Scientist: How does a small helical protein grip a surface where greasy and aromatic side chains lie among charged ones? It has to cover the former without stranding the latter away from water. The target here is a peptidoglycan-binding protein from Enterobacterales.

Target sequence: MSHHHKPRIFRLTDSVGACGTNNREDVAKIQKSIIEAGYSRNTGCNIKSDGKCSADTIEAIRWYQRLLNISVTGLVNPTDIWFLEAMENASSLRRNHTSNGILSVREGQLTFDYEGVDYITAVDPFRQPTRMPCLSRILHHPAISSGVTVGRGYDMKKRSAGEILFTLRQAEIEEYKSQICAKASFLSGKKAASFIELYGPLVGEITHQQQIRLFELSYKEKKDYAKNIYERSATDIKMLFAGNR

Starting minibinder: MRRRIVRDLMRELGLSEREGTAVLQISEAYFRGDDDAVRRIFRASGLTEDTFFDAFRLLLENYPSYFLRLAAQ

A model of the two together, with the target as the first chain:
Amino acid sequence: MSHHHKPRIFRLTDSVGACGTNNREDVAKIQKSIIEAGYSRNTGCNIKSDGKCSADTIEAIRWYQRLLNISVTGLVNPTDIWFLEAMENASSLRRNHTSNGILSVREGQLTFDYEGVDYITAVDPFRQPTRMPCLSRILHHPAISSGVTVGRGYDMKKRSAGEILFTLRQAEIEEYKSQICAKASFLSGKKAASFIELYGPLVGEITHQQQIRLFELSYKEKKDYAKNIYERSATDIKMLFAGNR
Amino acid sequence: MRRRIVRDLMRELGLSEREGTAVLQISEAYFRGDDDAVRRIFRASGLTEDTFFDAFRLLLENYPSYFLRLAAQ
Repeated sequence: MSHHHKPRIFRLTDSVGACGTNNREDVAKIQKSIIEAGYSRNTGCNIKSDGKCSADTIEAIRWYQRLLNISVTGLVNPTDIWFLEAMENASSLRRNHTSNGILSVREGQLTFDYEGVDYITAVDPFRQPTRMPCLSRILHHPAISSGVTVGRGYDMKKRSAGEILFTLRQAEIEEYKSQICAKASFLSGKKAASFIELYGPLVGEITHQQQIRLFELSYKEKKDYAKNIYERSATDIKMLFAGNR
Repeated sequence: MRRRIVRDLMRELGLSEREGTAVLQISEAYFRGDDDAVRRIFRASGLTEDTFFDAFRLLLENYPSYFLRLAAQ
């Protein structure tokens, strides 16, 4: 087998994780890569890159396995090519972004960060359009009850084709991609999954800037929805606190 | 997920871990329809109403689906 193809930057001597060999250098490589993938920002949890495989390290490996939608074992073998390639690709994408590689929005950063992932799981989107339910750069299907979704929570289940087309054009998404996405209007469940399987590869991925624009265009709607829920709930809770119900 | 929410409350509003946990527990209880837990946890928490409602607003702005799923159970 030829070694003249692109050298990999993530090689393990032995296994890391639950019941792994846990050589210090291997463990530190995995820890550093998970930290760089945004583990703390995504989960609120922290780990150190100290080369010591603790329960915290095992849980961080499980987190990344969930993002890749693979078996959640907490153990990485040197032969787990999918896991290692994903980490290598994520490092490459971070190097190609602005200074910190973390996407920022003017408003709603917590919602933006919650509603998906993009550069921390850098896999070839043409391989996995329906296997990556939270990959924000491609068409995805986060849950059975969801519609066809793109970006950070832009769910097309309750949107008309005209609204989708207008909004995606404003986000500077290419016309052919915007037209395909508009056909996802009102789809959910199995129909949404089938749409992604068939049309996901044709849409491919949106850029980080398109993702940001799309979120900022749609965030006012999310704020208004949250405001309405808050006002109803706050009134009820105030009465509960006062003992009036 | 719950740990993420508490850390966000601590970071954004300067709450202690105990305060953030109480805000989350009260909010979860409300959406479950458990009025007794809402009152009990609030009274035990030491939170002011102002502190609770500032935090509650942030929760609904950022995690509305989480709480609405609790209401559906």

Colleague: The structures and all effects on binding are computed, not measured. The binder's second, third and fourth helices meet a helical stretch of the target that includes I229, Y230, I237, L240 and F241. Its first and fourth helices also reach a patch around target L110. Each variant is compared with the baseline, the best design so far.

Scientist: What does the swap F42Y do in the binder's third helix?

Colleague: F42 rests against target F241. Predicted affinity is about the same, so the baseline stays. Tyrosine keeps that contact, which suggests there is room for a hydroxyl on the ring.

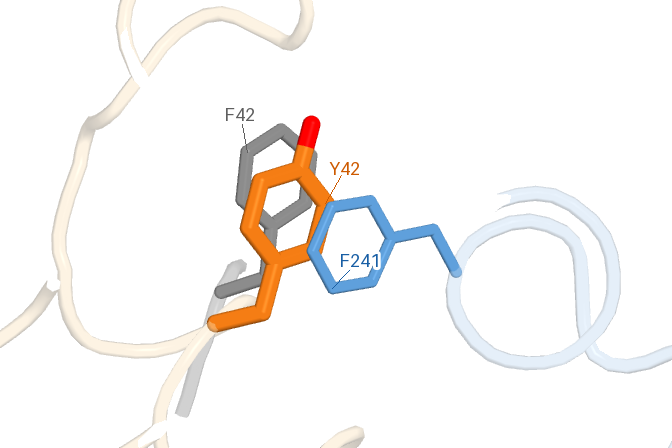
F42Y beside target F241, with the old side chain in gray, the new one in orange and target residues in blue. Throughout, dashed lines are the polar contacts of just the one model drawn; a bond that most other predictions lack is treated as absent in the text.

Scientist: What about I26V together with F42I?

Colleague: Binder I26, in the second helix, shares target F241 with F42. The pair is predicted to diminish binding and is dropped. I42 still touches F241, but binder V26 and V38 do not. Smaller side chains probably loosen the cluster around that ring, despite new hydrogen bonds elsewhere, though this variant cannot separate the swaps.

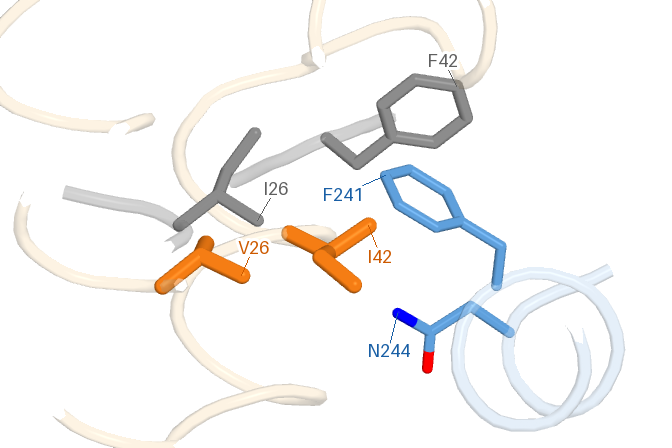
I26V and F42I with target F241 and N244.

Scientist: And E49A with N62K, in the fourth helix?

Colleague: E49 lies against target F241, while N62 touches target L110 and hydrogen-bonds to T111. Predicted affinity falls, so neither is kept. A49 only grazes F241, and K62 retains L110 with a backbone hydrogen bond to T111. Either thinner packing or the changed charges could be responsible.

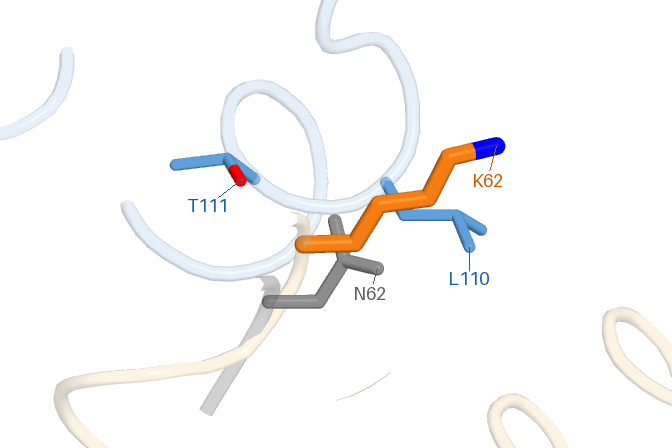
N62K with target L110 and T111.

Scientist: How does R57K fare?

Colleague: R57, in the same helix, leans on target Y230. The predicted effect is neutral, and arginine stays. Lysine makes the same contact, so either long, positive side chain seems to serve.

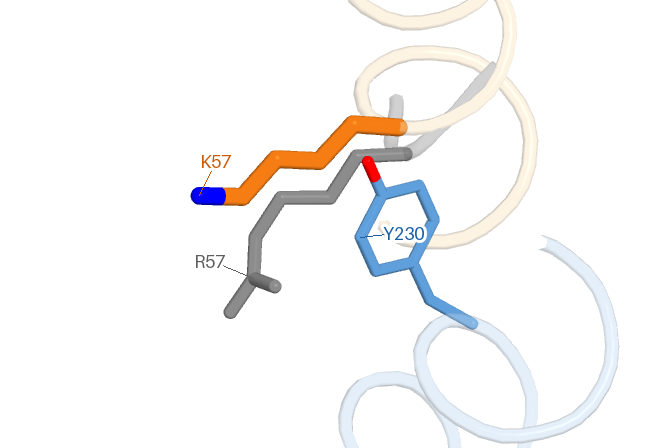
R57K beside target Y230.

Scientist: What happens with F53L, a turn earlier?

Colleague: F53 spans target A234, I237, K238 and F241. Predicted binding hardly moves, and the baseline stands. Leucine reaches only A234 and K238. Perhaps the loss is tolerable because binder F52 also covers I237 and F241.

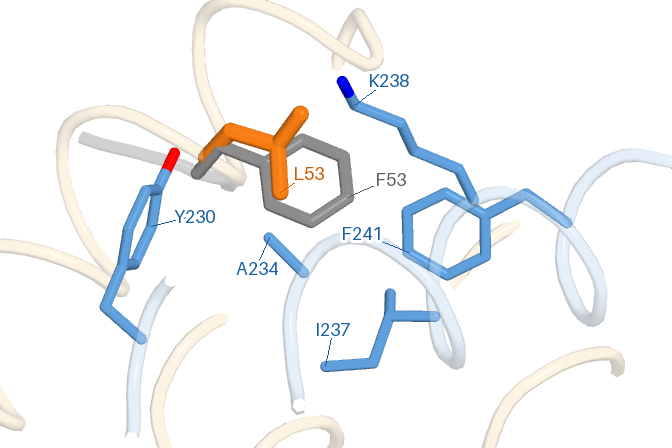
F53L with target Y230, A234, I237, K238 and F241.

Scientist: And Q73R, at the binder's tail?

Colleague: Q73 has no lasting contact with the target. The swap is computed to be neutral and is not adopted. Arginine finds no partner either, so its charge presumably stays in solvent.

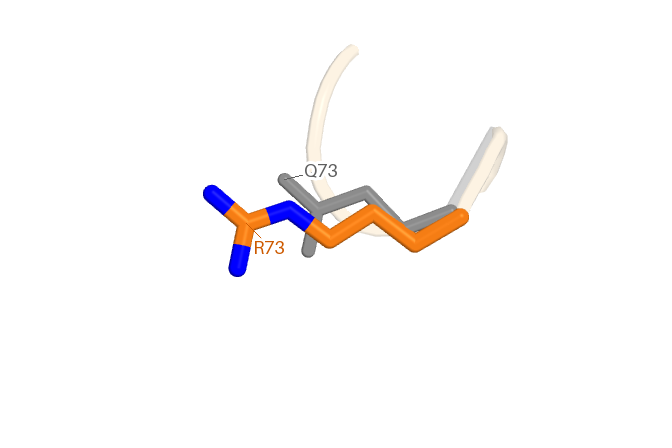
Q73R, with the old binder laid onto the new pose and no target residue near enough to draw.

Scientist: What if F31E and D35L go in together?

Colleague: F31, in the second helix, touches target I229, and D35, in the third, touches target L240. This variant is predicted to bind worse and is set aside. L35 still meets L240, but E31 has no stable partner, and contacts with target L110, T111 and Y114 are lost elsewhere. Trading a ring for a charge beside an isoleucine is a plausible cause, although neither swap is tested alone.

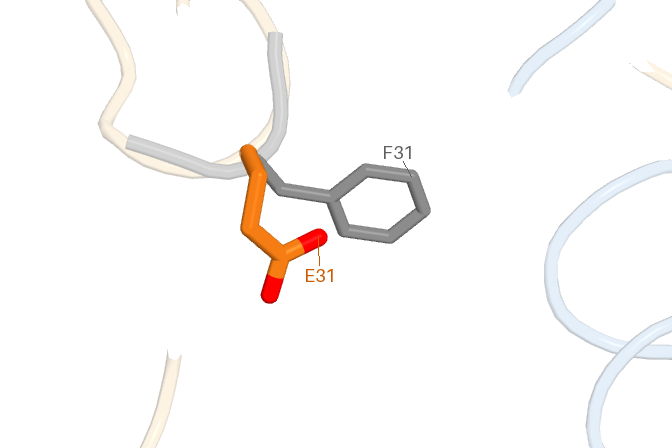
F31E, with the old binder laid onto the new pose and no target residue within drawing range.

Scientist: What does F42I do by itself?

Colleague: It again removes the ring lying against target F241. The predicted effect is negative, so F42 remains. Isoleucine touches target F241 and N244, but binder I26 and V38 both lose F241. Since tyrosine is tolerated, a flat ring probably organizes this cluster better than a branched side chain. This swap could also account for the earlier result with I26V.

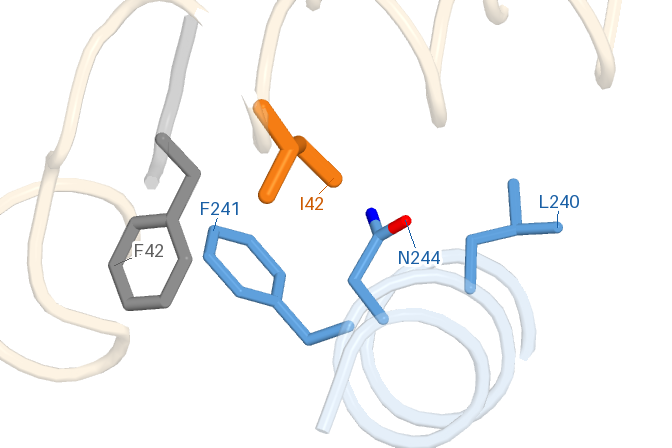
F42I with target L240, F241 and N244.

Scientist: How about L58F with P64I?

Colleague: Both sit in the fourth helix, and neither original residue consistently touches the target. Predicted affinity rises sharply, and this becomes the baseline. F58 now lies against target L110 and I64 against target I229, while binder R4 and R7 gain hydrogen bonds to the backbone of target D113 and S40, respectively. The pair likely buries more nonpolar surface on both patches, and removing proline may steady the helix. The credit cannot be divided between them.

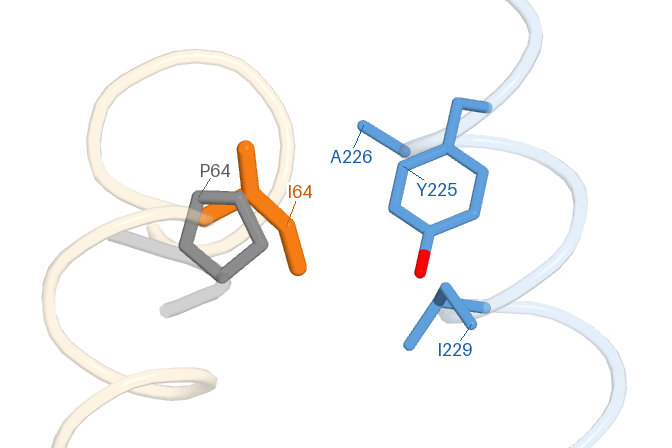
P64I with target Y225, A226 and I229.

Scientist: With those in place, what does S65F do?

Colleague: In this baseline, S65 of the fourth helix hydrogen-bonds to target E115. The swap is computed to be unfavorable, so serine stays. Phenylalanine gives up that bond and leans on target K222, and binder R4 loses its packing against target N42. A bulky nonpolar ring may fit poorly between these charged residues.

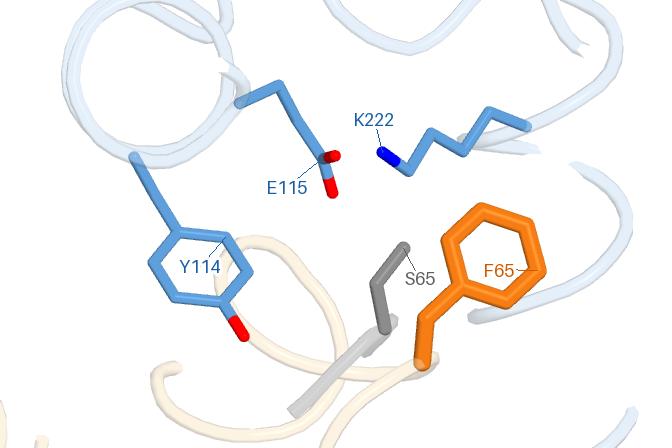
S65F with target Y114, E115 and K222.

Scientist: And Y30N, in the second helix?

Colleague: Y30 covers target S233, D236, I237 and L240, and hydrogen-bonds to D236. Predicted affinity is essentially unchanged, and Y30 is retained. Asparagine keeps only I237, so the other contacts apparently add little net benefit. An exposed hydrogen bond often gains little over one made with water.

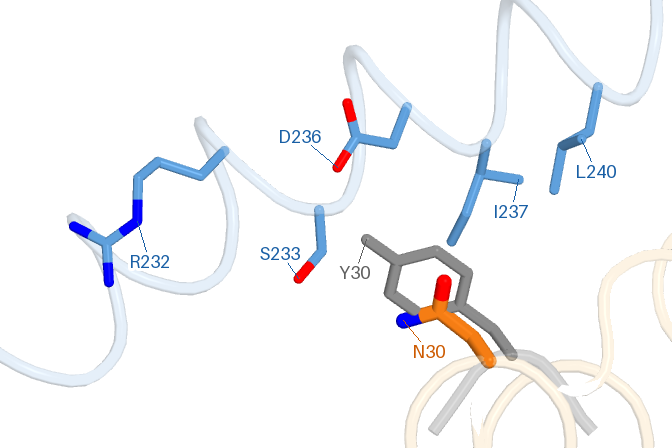
Y30N with target R232, S233, D236, I237 and L240.

Scientist: What comes of I5P, early in the first helix?

Colleague: I5 makes no persistent contact with the target. The swap is predicted to boost binding and joins the baseline. Proline stays off the target too. Elsewhere, binder R39 gains a hydrogen bond to the backbone of target R245 and binder I64 reaches target K222, while binder M1 and R69 let go of target Y114. Proline might reposition the start of the helix, but the contacts do not clearly explain the gain.

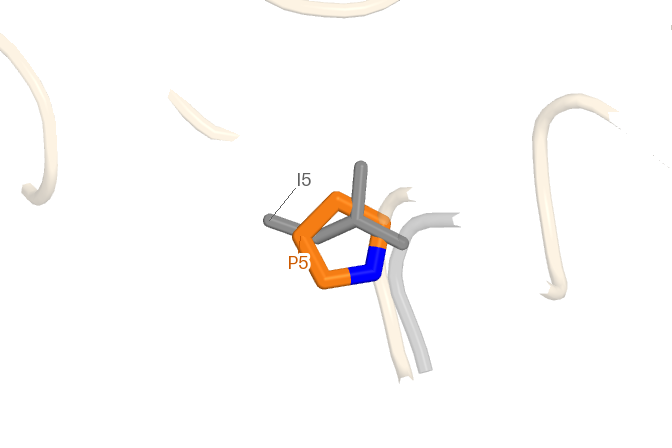
I5P, with no target residue close enough to draw.

Scientist: How does R57K behave on this baseline?

Colleague: R57 still rests on target Y230. Once more, predicted binding holds level and the swap is left out. Lysine preserves that contact, though binder R4 loses contacts with target R41 and N42. Arginine's particular head group seems unnecessary at position 57.

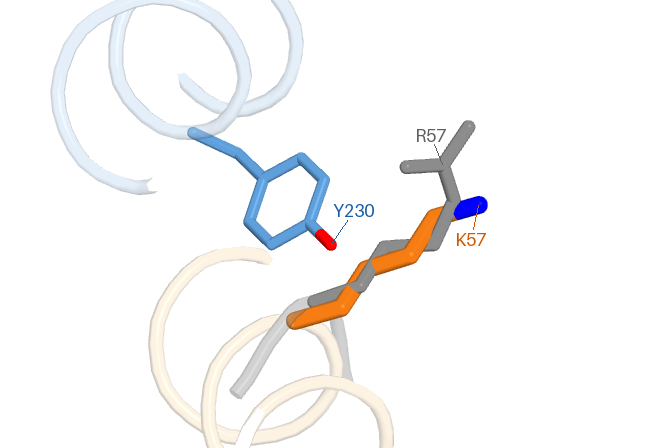
R57K next to target Y230.

Scientist: And F53L combined with A55G?

Colleague: F53 covers target A234, I237, K238 and F241, whereas A55, in the same helix, has no regular partner. The pair has no appreciable predicted effect and is not carried forward. Leucine again keeps just A234 and K238, glycine adds no contact, and binder E49 slips off F241. Position 53 appears to manage without a ring.

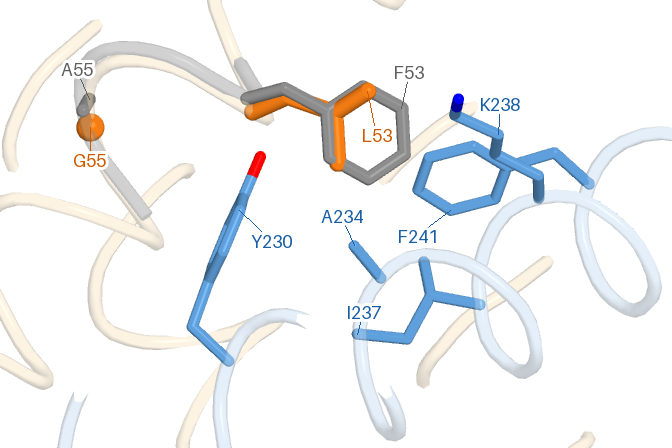
F53L and A55G with target Y230, A234, I237, K238 and F241.

Scientist: What about I64Y?

Colleague: Binder I64 now nestles against target K222, A226 and I229. Tyrosine is predicted to diminish binding, so isoleucine stays. The ring keeps A226 and I229 but exchanges K222 for target Y225, and binder L68 regains I229. The contacts alone do not explain the drop, but a compact aliphatic group may match this helix face better than a long ring with a polar tip.

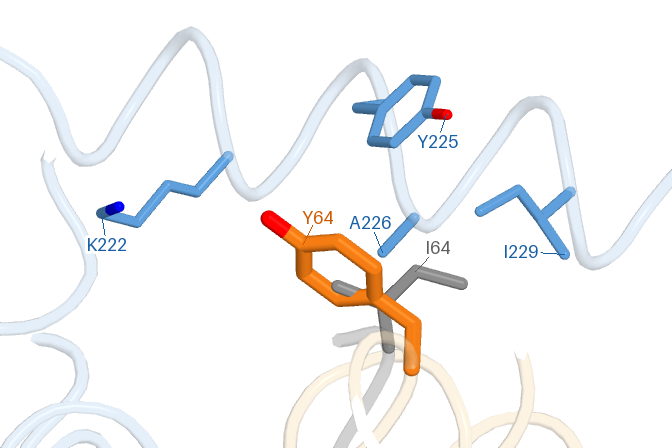
I64Y with target K222, Y225, A226 and I229.

Scientist: How do S65G and Q73R do as a pair?

Colleague: S65 hydrogen-bonds to target E115, and Q73 remains free of the target. Predicted affinity stays about level, leaving the baseline in place. Glycine only brushes E115, R73 has no partner, and binder E61 loses its backbone hydrogen bond to target T111. The serine's bond therefore looks dispensable, which points to bulk as the likelier trouble with S65F.

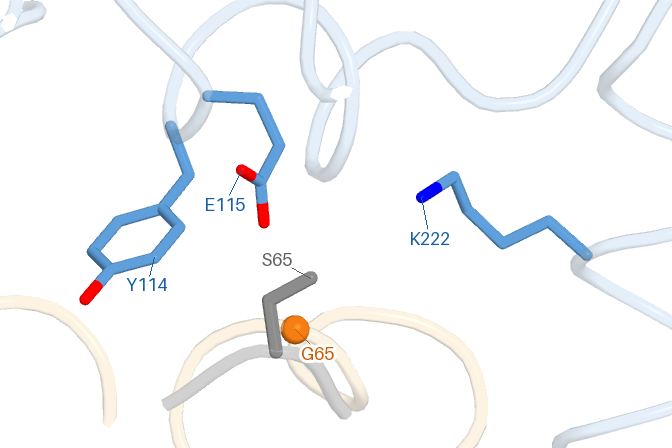
S65G with target Y114, E115 and K222.

Scientist: What does L60Y do?

Colleague: L60, midway along the fourth helix, sits against target I229 and Y230. This variant is predicted to bind far worse and is discarded. Tyrosine leaves I229, touches target K223, A226, K227 and Y230, and hydrogen-bonds to the backbone of K223. Meanwhile, binder R4 loses target N42, and binder E61 switches from target T111 to Y219. The larger side chain probably shifts how the binder sits, at a cost that its new contacts cannot repay.

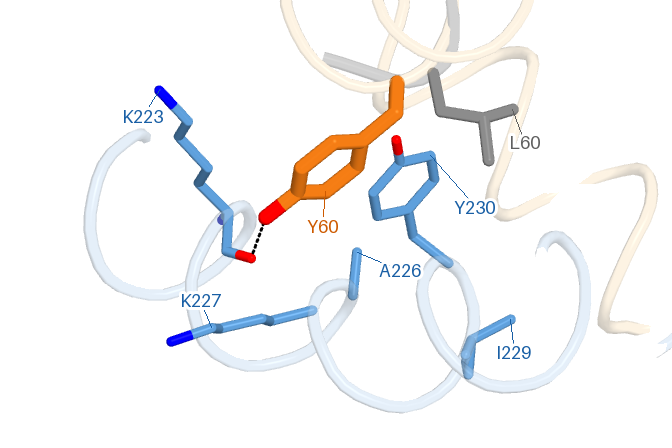
L60Y with target K223, A226, K227, I229 and Y230.

Scientist: Which design comes out best overall?

Colleague: The one carrying I5P, L58F and P64I. It is predicted to bind far better than the start, and its interface is modelled with confidence.

Final sequence: MRRRPVRDLMRELGLSEREGTAVLQISEAYFRGDDDAVRRIFRASGLTEDTFFDAFRFLLENYISYFLRLAAQ

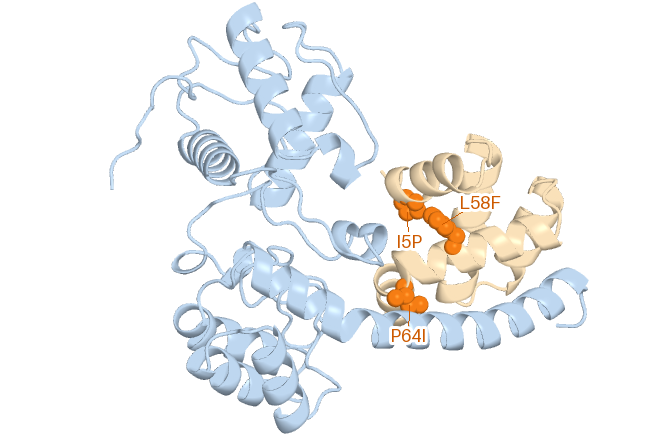
The whole final complex, with the target in pale blue, the binder in pale orange and side chains that differ from the start as orange spheres.

Scientist: So what does this target want from a binder?

Colleague: The predictions favor nonpolar side chains sized to fit around target F241, I229 and L110. At F241, that means an aromatic ring at binder position 42, with I26 and V38 alongside. At I229, it means leucine at 60 and isoleucine at 64, whose gain comes jointly with phenylalanine at 58 over target L110. Proline at binder position 5 is also favored, apparently indirectly. Positions 30, 53, 57 and 73 tolerate the replacements tried, and 65 accepts small residues.

They argue against tyrosine at 64 and especially at 60, isoleucine at 42 and phenylalanine at 65. The pairs F31E with D35L and E49A with N62K are also disfavored. On this surface, a side chain that preserves its neighbors' packing seems to be worth more than one that simply touches more of the target.